Scientist: The target is plasmid stabilization protein: MLKYFLHPAAEKELSRIPLKEQGRIIEKLQELCRFSHPLQHQKVIKLGGKEYEEFRLRVGDYRIKFIFRKPSFIFITHVQHRQVGY

The starting minibinder is: SSEAEEEIEELKAYVSEKLGDSEAGREFKKIAEEVRPELPLEEFAEVLKVLAPIYLEDFEEELEEEE

Computed backbone of the complex, before any changes:
């Protein structure tokens, strides 16, 4: 089972989101942690070009970036709204 | 294992020496305390190796933003 933890910057970003959406994001992170590897979740993709494994989880209009350290450690680095307006 | 315990203590000492009483140092200590009970000892040692450079980088950014 995976375990997630938040970097202070991500925690601050999350705290600025409406409480209902915060709860939805936390619920999806808990759902992610029921897997044994992040890529088993359909809304997770691996990001390329990094020295360490970095991934992104989509939750509605939000994107959660995290690193993964085998076998179970997830460290959330960013919680960001998708860019609106392009 | 005693090797993991030694690595953990060395990493904590190294980070404490570099970060001192900085915001990054306090946050590193807090996250280490939060993570420690959730992971086996050897996995925790490996996690500190990932966390330390992140918090050291945060400290460098604190110094740059002092202005």
């Amino acid at each position: 089972m995976l375990k997630y933890f938040l970097h202070p910057a991500a925690e601050k970003e999350l705290s600025r989101i409406p409480l209902k959406e915060q709860g939805r994001i936390i619920e999806k992170l808990q759902e992610l942690c029921r897997f044994s590897h992040p890529l088993q979740h359909q809304k997770v993709i691996k990001l390329g070009g990094k020295e360490y494994e970095e991934f992104r989880l989509r939750v509605g209009d939000y994107r959660i970036k995290f690193i993964f350290r085998k076998p179970s450690f997830i460290f959330i680095t960013h919680v960001q709204h998708r860019q609106v307006g392009y | 294992s005693s090797e993991a315990e030694e690595e953990i203590e060395e990493l904590k000492a190294y980070v404490s020496e570099k970060l001192g009483d900085s915001e990054a140092g306090r946050e590193f200590k807090k996250i280490a305390e939060e993570v420690r009970p959730e992971l086996p000892l050897e996995e925790f040692a490996e996690v500190l190796k990932v966390l330390a450079p992140i918090y050291l980088e945060d400290f460098e950014e604190e110094l740059e933003e002092e202005e």

Colleague: All structures and binding effects here are predicted from computer models, not measured.

Scientist: In the first round, does E27L/I54K strengthen the binder's hold on the target?

Colleague: No, predicted binding gets weaker. In the starting design, binder E27 rests against target P8, and binder I54 against target F75. The variant has no reliable placement, so its contacts are unknown. A charged lysine may suit that aromatic ring poorly, but either edit could be responsible.

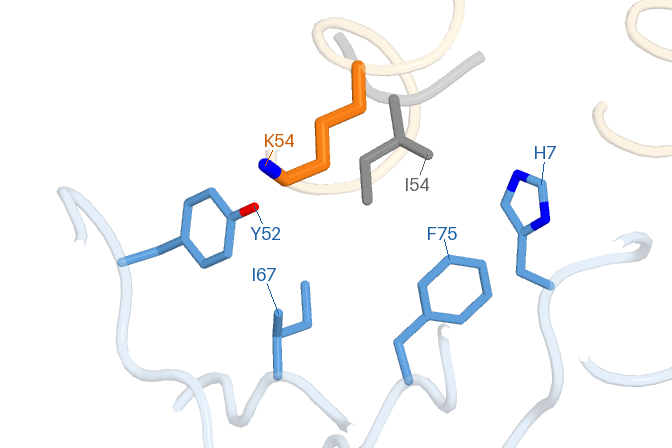
I54K is overlaid on the earlier design's pose, with the old side chain gray, the new one orange, and target H7, Y52, I67 and F75 blue. Each close-up shows one of several predicted models, with close polar atoms joined by dashes; only those that persist from model to model count as bonds in the text.

Scientist: Would E34I/E46D/V47M bind more weakly than the starting design, or more strongly?

Colleague: More weakly, the prediction says. Originally, binder E34 grazes target F5, E46 forms a salt bridge with target R69, and V47 leans on target F73. The new arrangement is uncertain. The shorter aspartate might not reach the arginine, or methionine might crowd the ring.

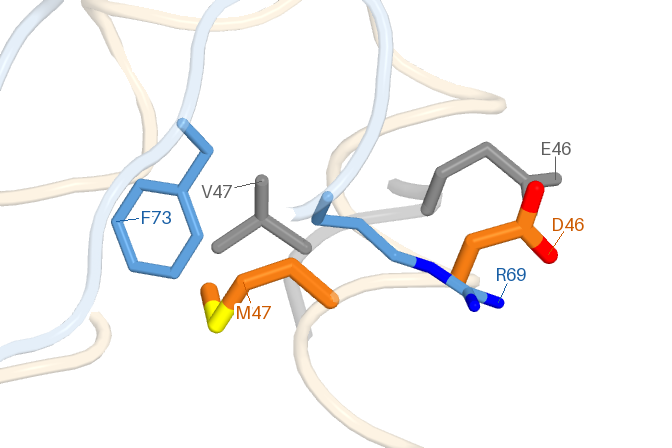
V47M and E46D are shown with target R69 and F73.

Scientist: Is E34K worse at binding than the starting design?

Colleague: No, it's predicted to be better. Where glutamate only brushed target F5, lysine on the binder's second helix forms a salt bridge with target E11, and that charge pairing plausibly explains the gain. Binder E38 also gains a backbone hydrogen bond to target K3, while binder E43 loses its hydrogen bonding to target S72. E34K is kept.

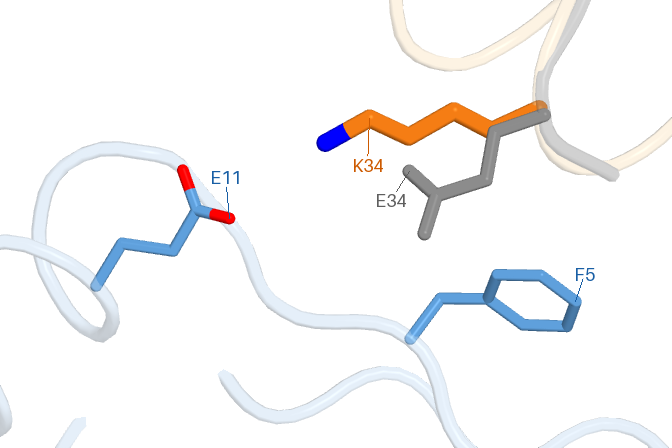
E34K is shown with target F5 and E11.

Scientist: Can I add V47F/K49I without worrying about losing binding?

Colleague: No, expect a large drop. On the binder's third helix, V47 touches target F73, while K49 has no steady partner. The variant cannot be placed with confidence. Phenylalanine may be too bulky at position 47, though that edit isn't isolated.

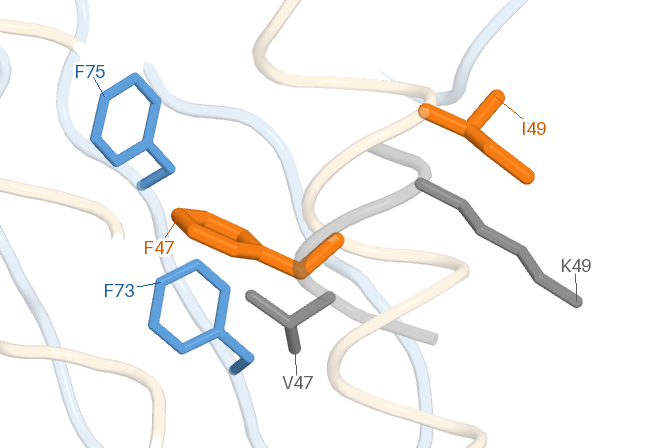
V47F and K49I are shown with target F73 and F75.

Scientist: Does I31Y/D58N strengthen binding over the E34K design?

Colleague: No, modelled binding gets far weaker, with no dependable bound structure. Before the edits, binder I31 lies against target F5 and F75, and binder D58 hydrogen-bonds to target H7. Tyrosine could overfill the space by those rings, and neutral asparagine could be a poorer partner for the histidine.

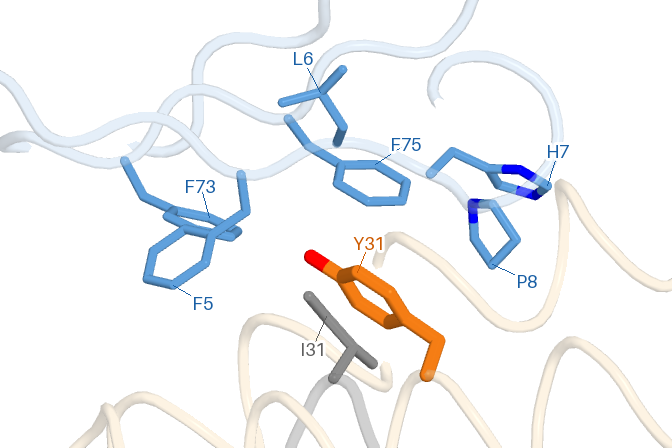
I31Y is shown with target F5, L6, H7, P8, F73 and F75.

Scientist: Would K34V/I54K be weaker or stronger than the best design so far?

Colleague: Far weaker, by prediction. Valine cannot keep the salt bridge to target E11, and lysine again replaces the hydrophobic isoleucine beside target F75. Both are plausible costs, but the variant's geometry is too uncertain to confirm either.

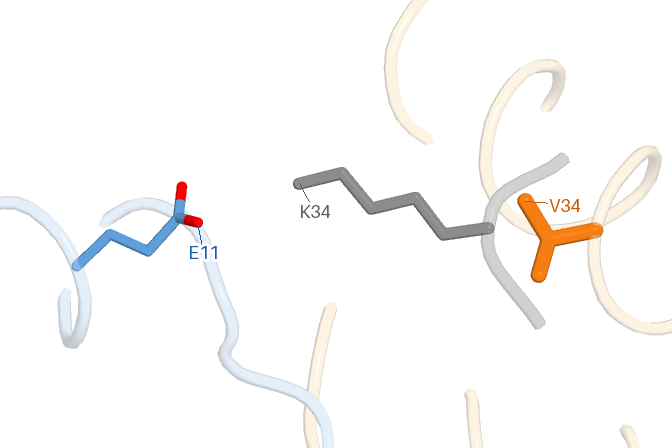
K34V is overlaid on the earlier design's pose, with target E11.

Scientist: Is L39Y/L51Y worse at binding?

Colleague: Yes, it's computed to be far worse. Binder L39, in a loop, only skims target S72 and F73, whereas binder L51 nestles against target F73 and F75. No trustworthy complex emerges for the variant. Tyrosine's size and hydroxyl may be hard to accommodate at 51.

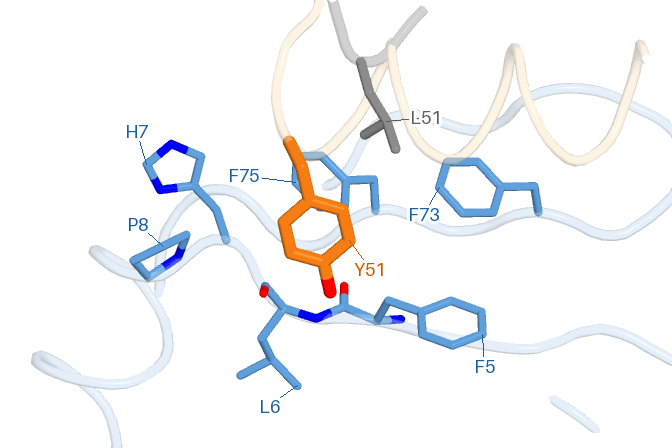
L51Y is overlaid on the earlier design's pose, with target F5, L6, H7, P8, F73 and F75.

Scientist: Can I order I31V/E46Q without risking binding?

Colleague: No, predicted binding falls sharply, and the new contacts are unresolved. Valine shortens the side chain facing target F5 and F75, while glutamine removes the charge paired with target R69. Losing that salt bridge could matter, but this round cannot separate the edits.

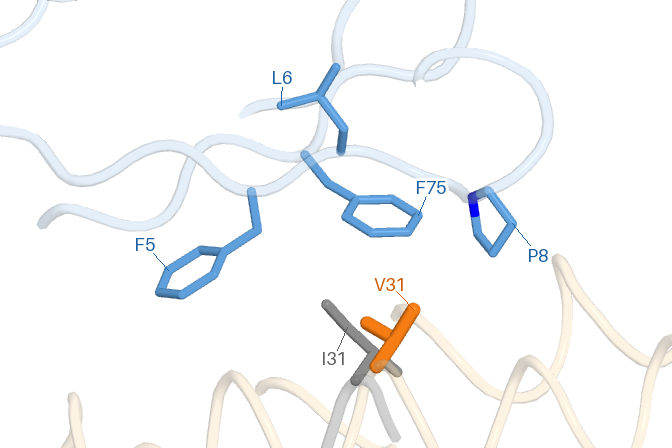
I31V is shown with target F5, L6, P8 and F75.

Scientist: Does V47S/Y55F tighten the binder's hold?

Colleague: Yes, predicted binding is far stronger, and both edits carry forward. Binder S47 still meets target F73, and binder F55 keeps tyrosine's contacts with target H7, P8 and F75. Binder E43 regains a hydrogen bond to target S72, and binder V50 gains contact with target I67. Meanwhile, binder I31 loses target F5, and binder K49 comes near the like-charged target R69. A smaller residue at 47 or removal of the hydroxyl at 55 may let the helix seat better, but neither can take sole credit.

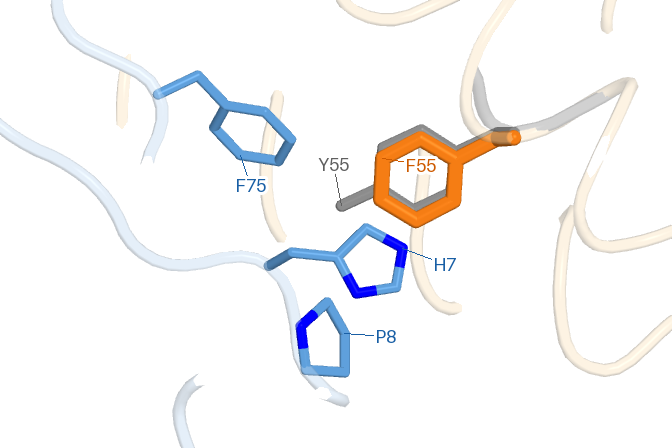
Y55F is shown with target H7, P8 and F75.

Scientist: Would adding K30R make binding weaker or stronger?

Colleague: Much weaker, in the prediction. Binder K30 has no stable target contact, and the arginine variant has no convincing placement. The charge is unchanged, and the contacts don't explain the loss.

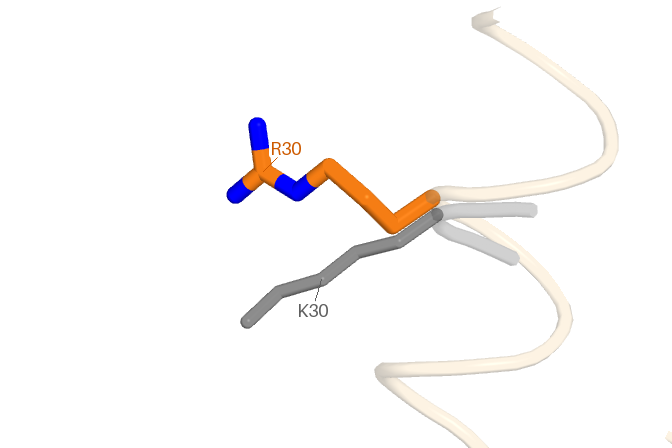
K30R is overlaid on the earlier design's pose, with no target residue close enough to draw.

Scientist: Is A13E/K30R worse than the best design so far?

Colleague: Yes, far worse as modelled. Neither binder A13, on the first helix, nor K30 steadily touches the target, and the variant's position is unclear. Again, the contacts offer no explanation.

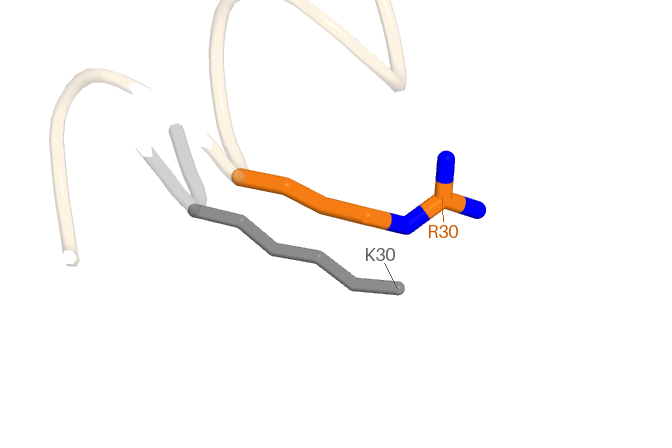
K30R is shown with no target residue near enough to draw.

Scientist: Could I order V35F/E46Q and keep binding?

Colleague: No, a steep drop is expected, with no reliable bound arrangement. Binder V35 sits against target F5 and F73, where another ring may not fit. E46Q again removes the charge facing target R69, so either edit could contribute.

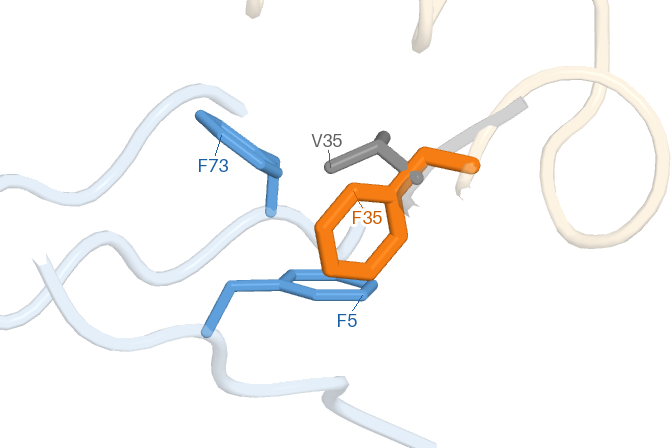
V35F is overlaid on the earlier design's pose, with target F5 and F73.

Scientist: Does I31V/L41V/I54V strengthen binding?

Colleague: Yes, computed binding improves, and all three stay. Binder I31 was only grazing target L6 and F75, whereas V31 settles against target P8 and F75. Binder V54 retains target F75, and position 41 has no steady contact either way. Binder V50 now also reaches target F75, and binder K49 lies against target R69. Smaller hydrophobic side chains may allow a closer fit. This also casts suspicion on E46Q in the earlier I31V pairing, although the surrounding sequence differs.

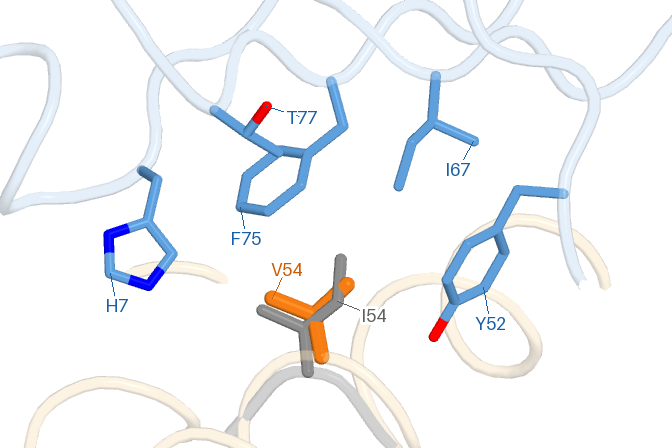
I54V is shown with target H7, Y52, I67, F75 and T77.

Scientist: Would P37K/E66A bind more weakly or more strongly?

Colleague: More strongly, the model suggests, so both are kept. Neither position has a steady target partner before or after, but binder L39 gains contact with target F5. Proline disrupts helical hydrogen bonding, so replacing it may help the second helix indirectly, though E66A could also contribute.

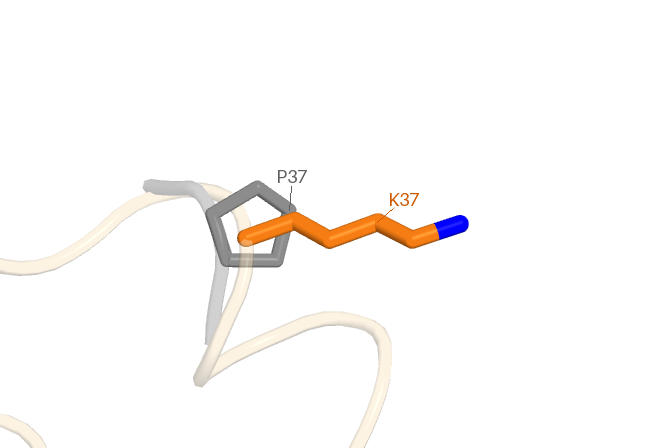
P37K is shown with no target residue close enough to draw.

Scientist: Is K30R/E38A worse than that design?

Colleague: No, they're predicted to be comparable, and the edits aren't adopted. Binder R30 forms a salt bridge with target E11 that K30 lacked. Binder A38 keeps contact with target F5 but loses glutamate's packing and salt bridge with target K3. Why K30R is tolerated here and not earlier is unclear.

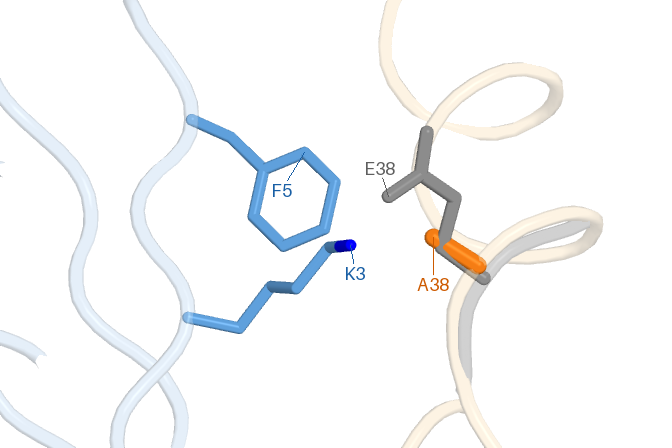
E38A is shown with target K3 and F5.

Scientist: Can I order E38A alone without losing binding?

Colleague: Yes, binding is expected to hold steady, though the best design so far keeps E38. Alanine again gives up target K3 and retains target F5. That suggests the salt bridge is dispensable, and that R30's bridge added little in the previous round.

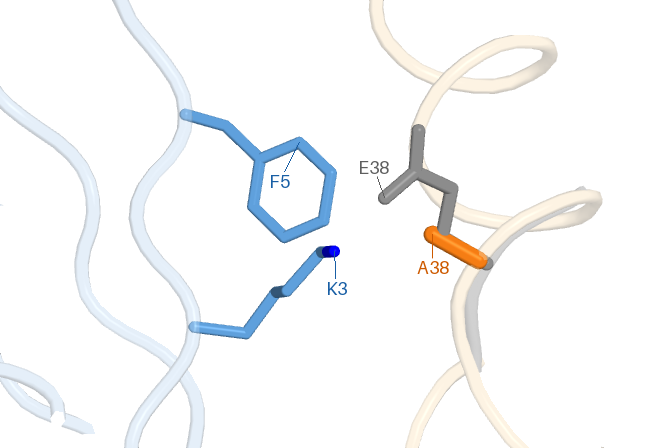
The single edit E38A is shown with target K3 and F5.

Scientist: Does V50T/F55M strengthen the binder's grip?

Colleague: No, predicted binding gets far weaker. Binder V50 touches target I67, R69, F73 and F75. Threonine keeps target I67 and F73, adds Y52 and hydrogen-bonds to R69, but loses F75. Binder M55 retains target P8 and F75 but loses H7. Binder V31, L51 and P53 also lose target F75, F73 and Y52, respectively. A new hydrogen bond apparently cannot offset the lost packing, whichever edit causes it.

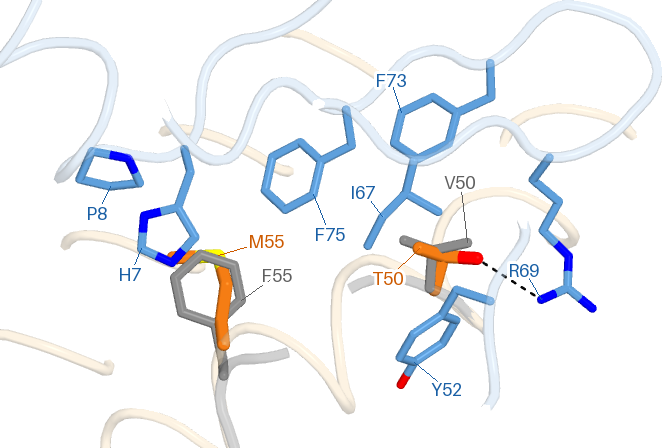
V50T and F55M are shown with target H7, P8, Y52, I67, R69, F73 and F75.

Scientist: Which design is best overall?

Colleague: The one carrying I31V/E34K/P37K/L41V/V47S/I54V/Y55F/E66A. It has a confidently modelled interface and is predicted to bind far better than the start.

Its sequence is: SSEAEEEIEELKAYVSEKLGDSEAGREFKKVAEKVRKELPVEEFAESLKVLAPVFLEDFEEELEEAE

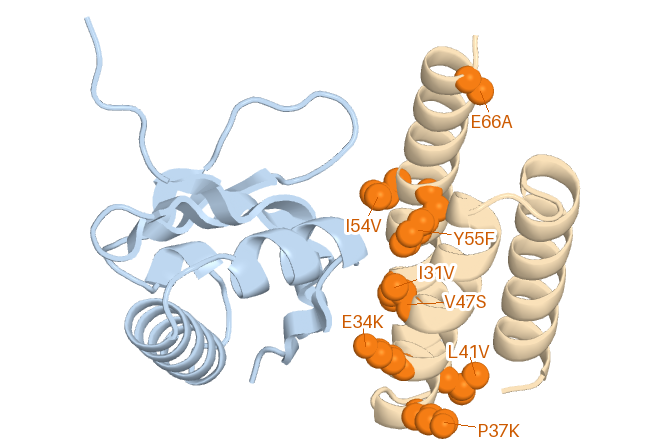
The final complex shows the target in pale blue and the binder in pale orange, with side chains that differ from the start as orange spheres.

Scientist: What does this target want from a binder?

Colleague: The predictions favor compact hydrophobic side chains over the target's strand residues F5, I67, F73 and F75, supplied by binder V31, V35, V50, L51 and V54. They also favor a small serine at binder position 47 together with phenylalanine at 55, whose ring meets target H7, P8 and F75.

Around that core, binder K34 pairing with target E11 is the only gain traced to a single edit. Keeping binder E46 for target R69 and binder D58 for target H7 looks prudent, though neither was changed alone. Binder position 38 tolerates losing its charge.

The predictions discourage bulky residues at binder positions 31, 35, 47 and 51, lysine at 54, and the V50T/F55M pair. Those warnings come from combined edits, but together they point to a close-fitting, mostly nonpolar core with complementary charges at its edge.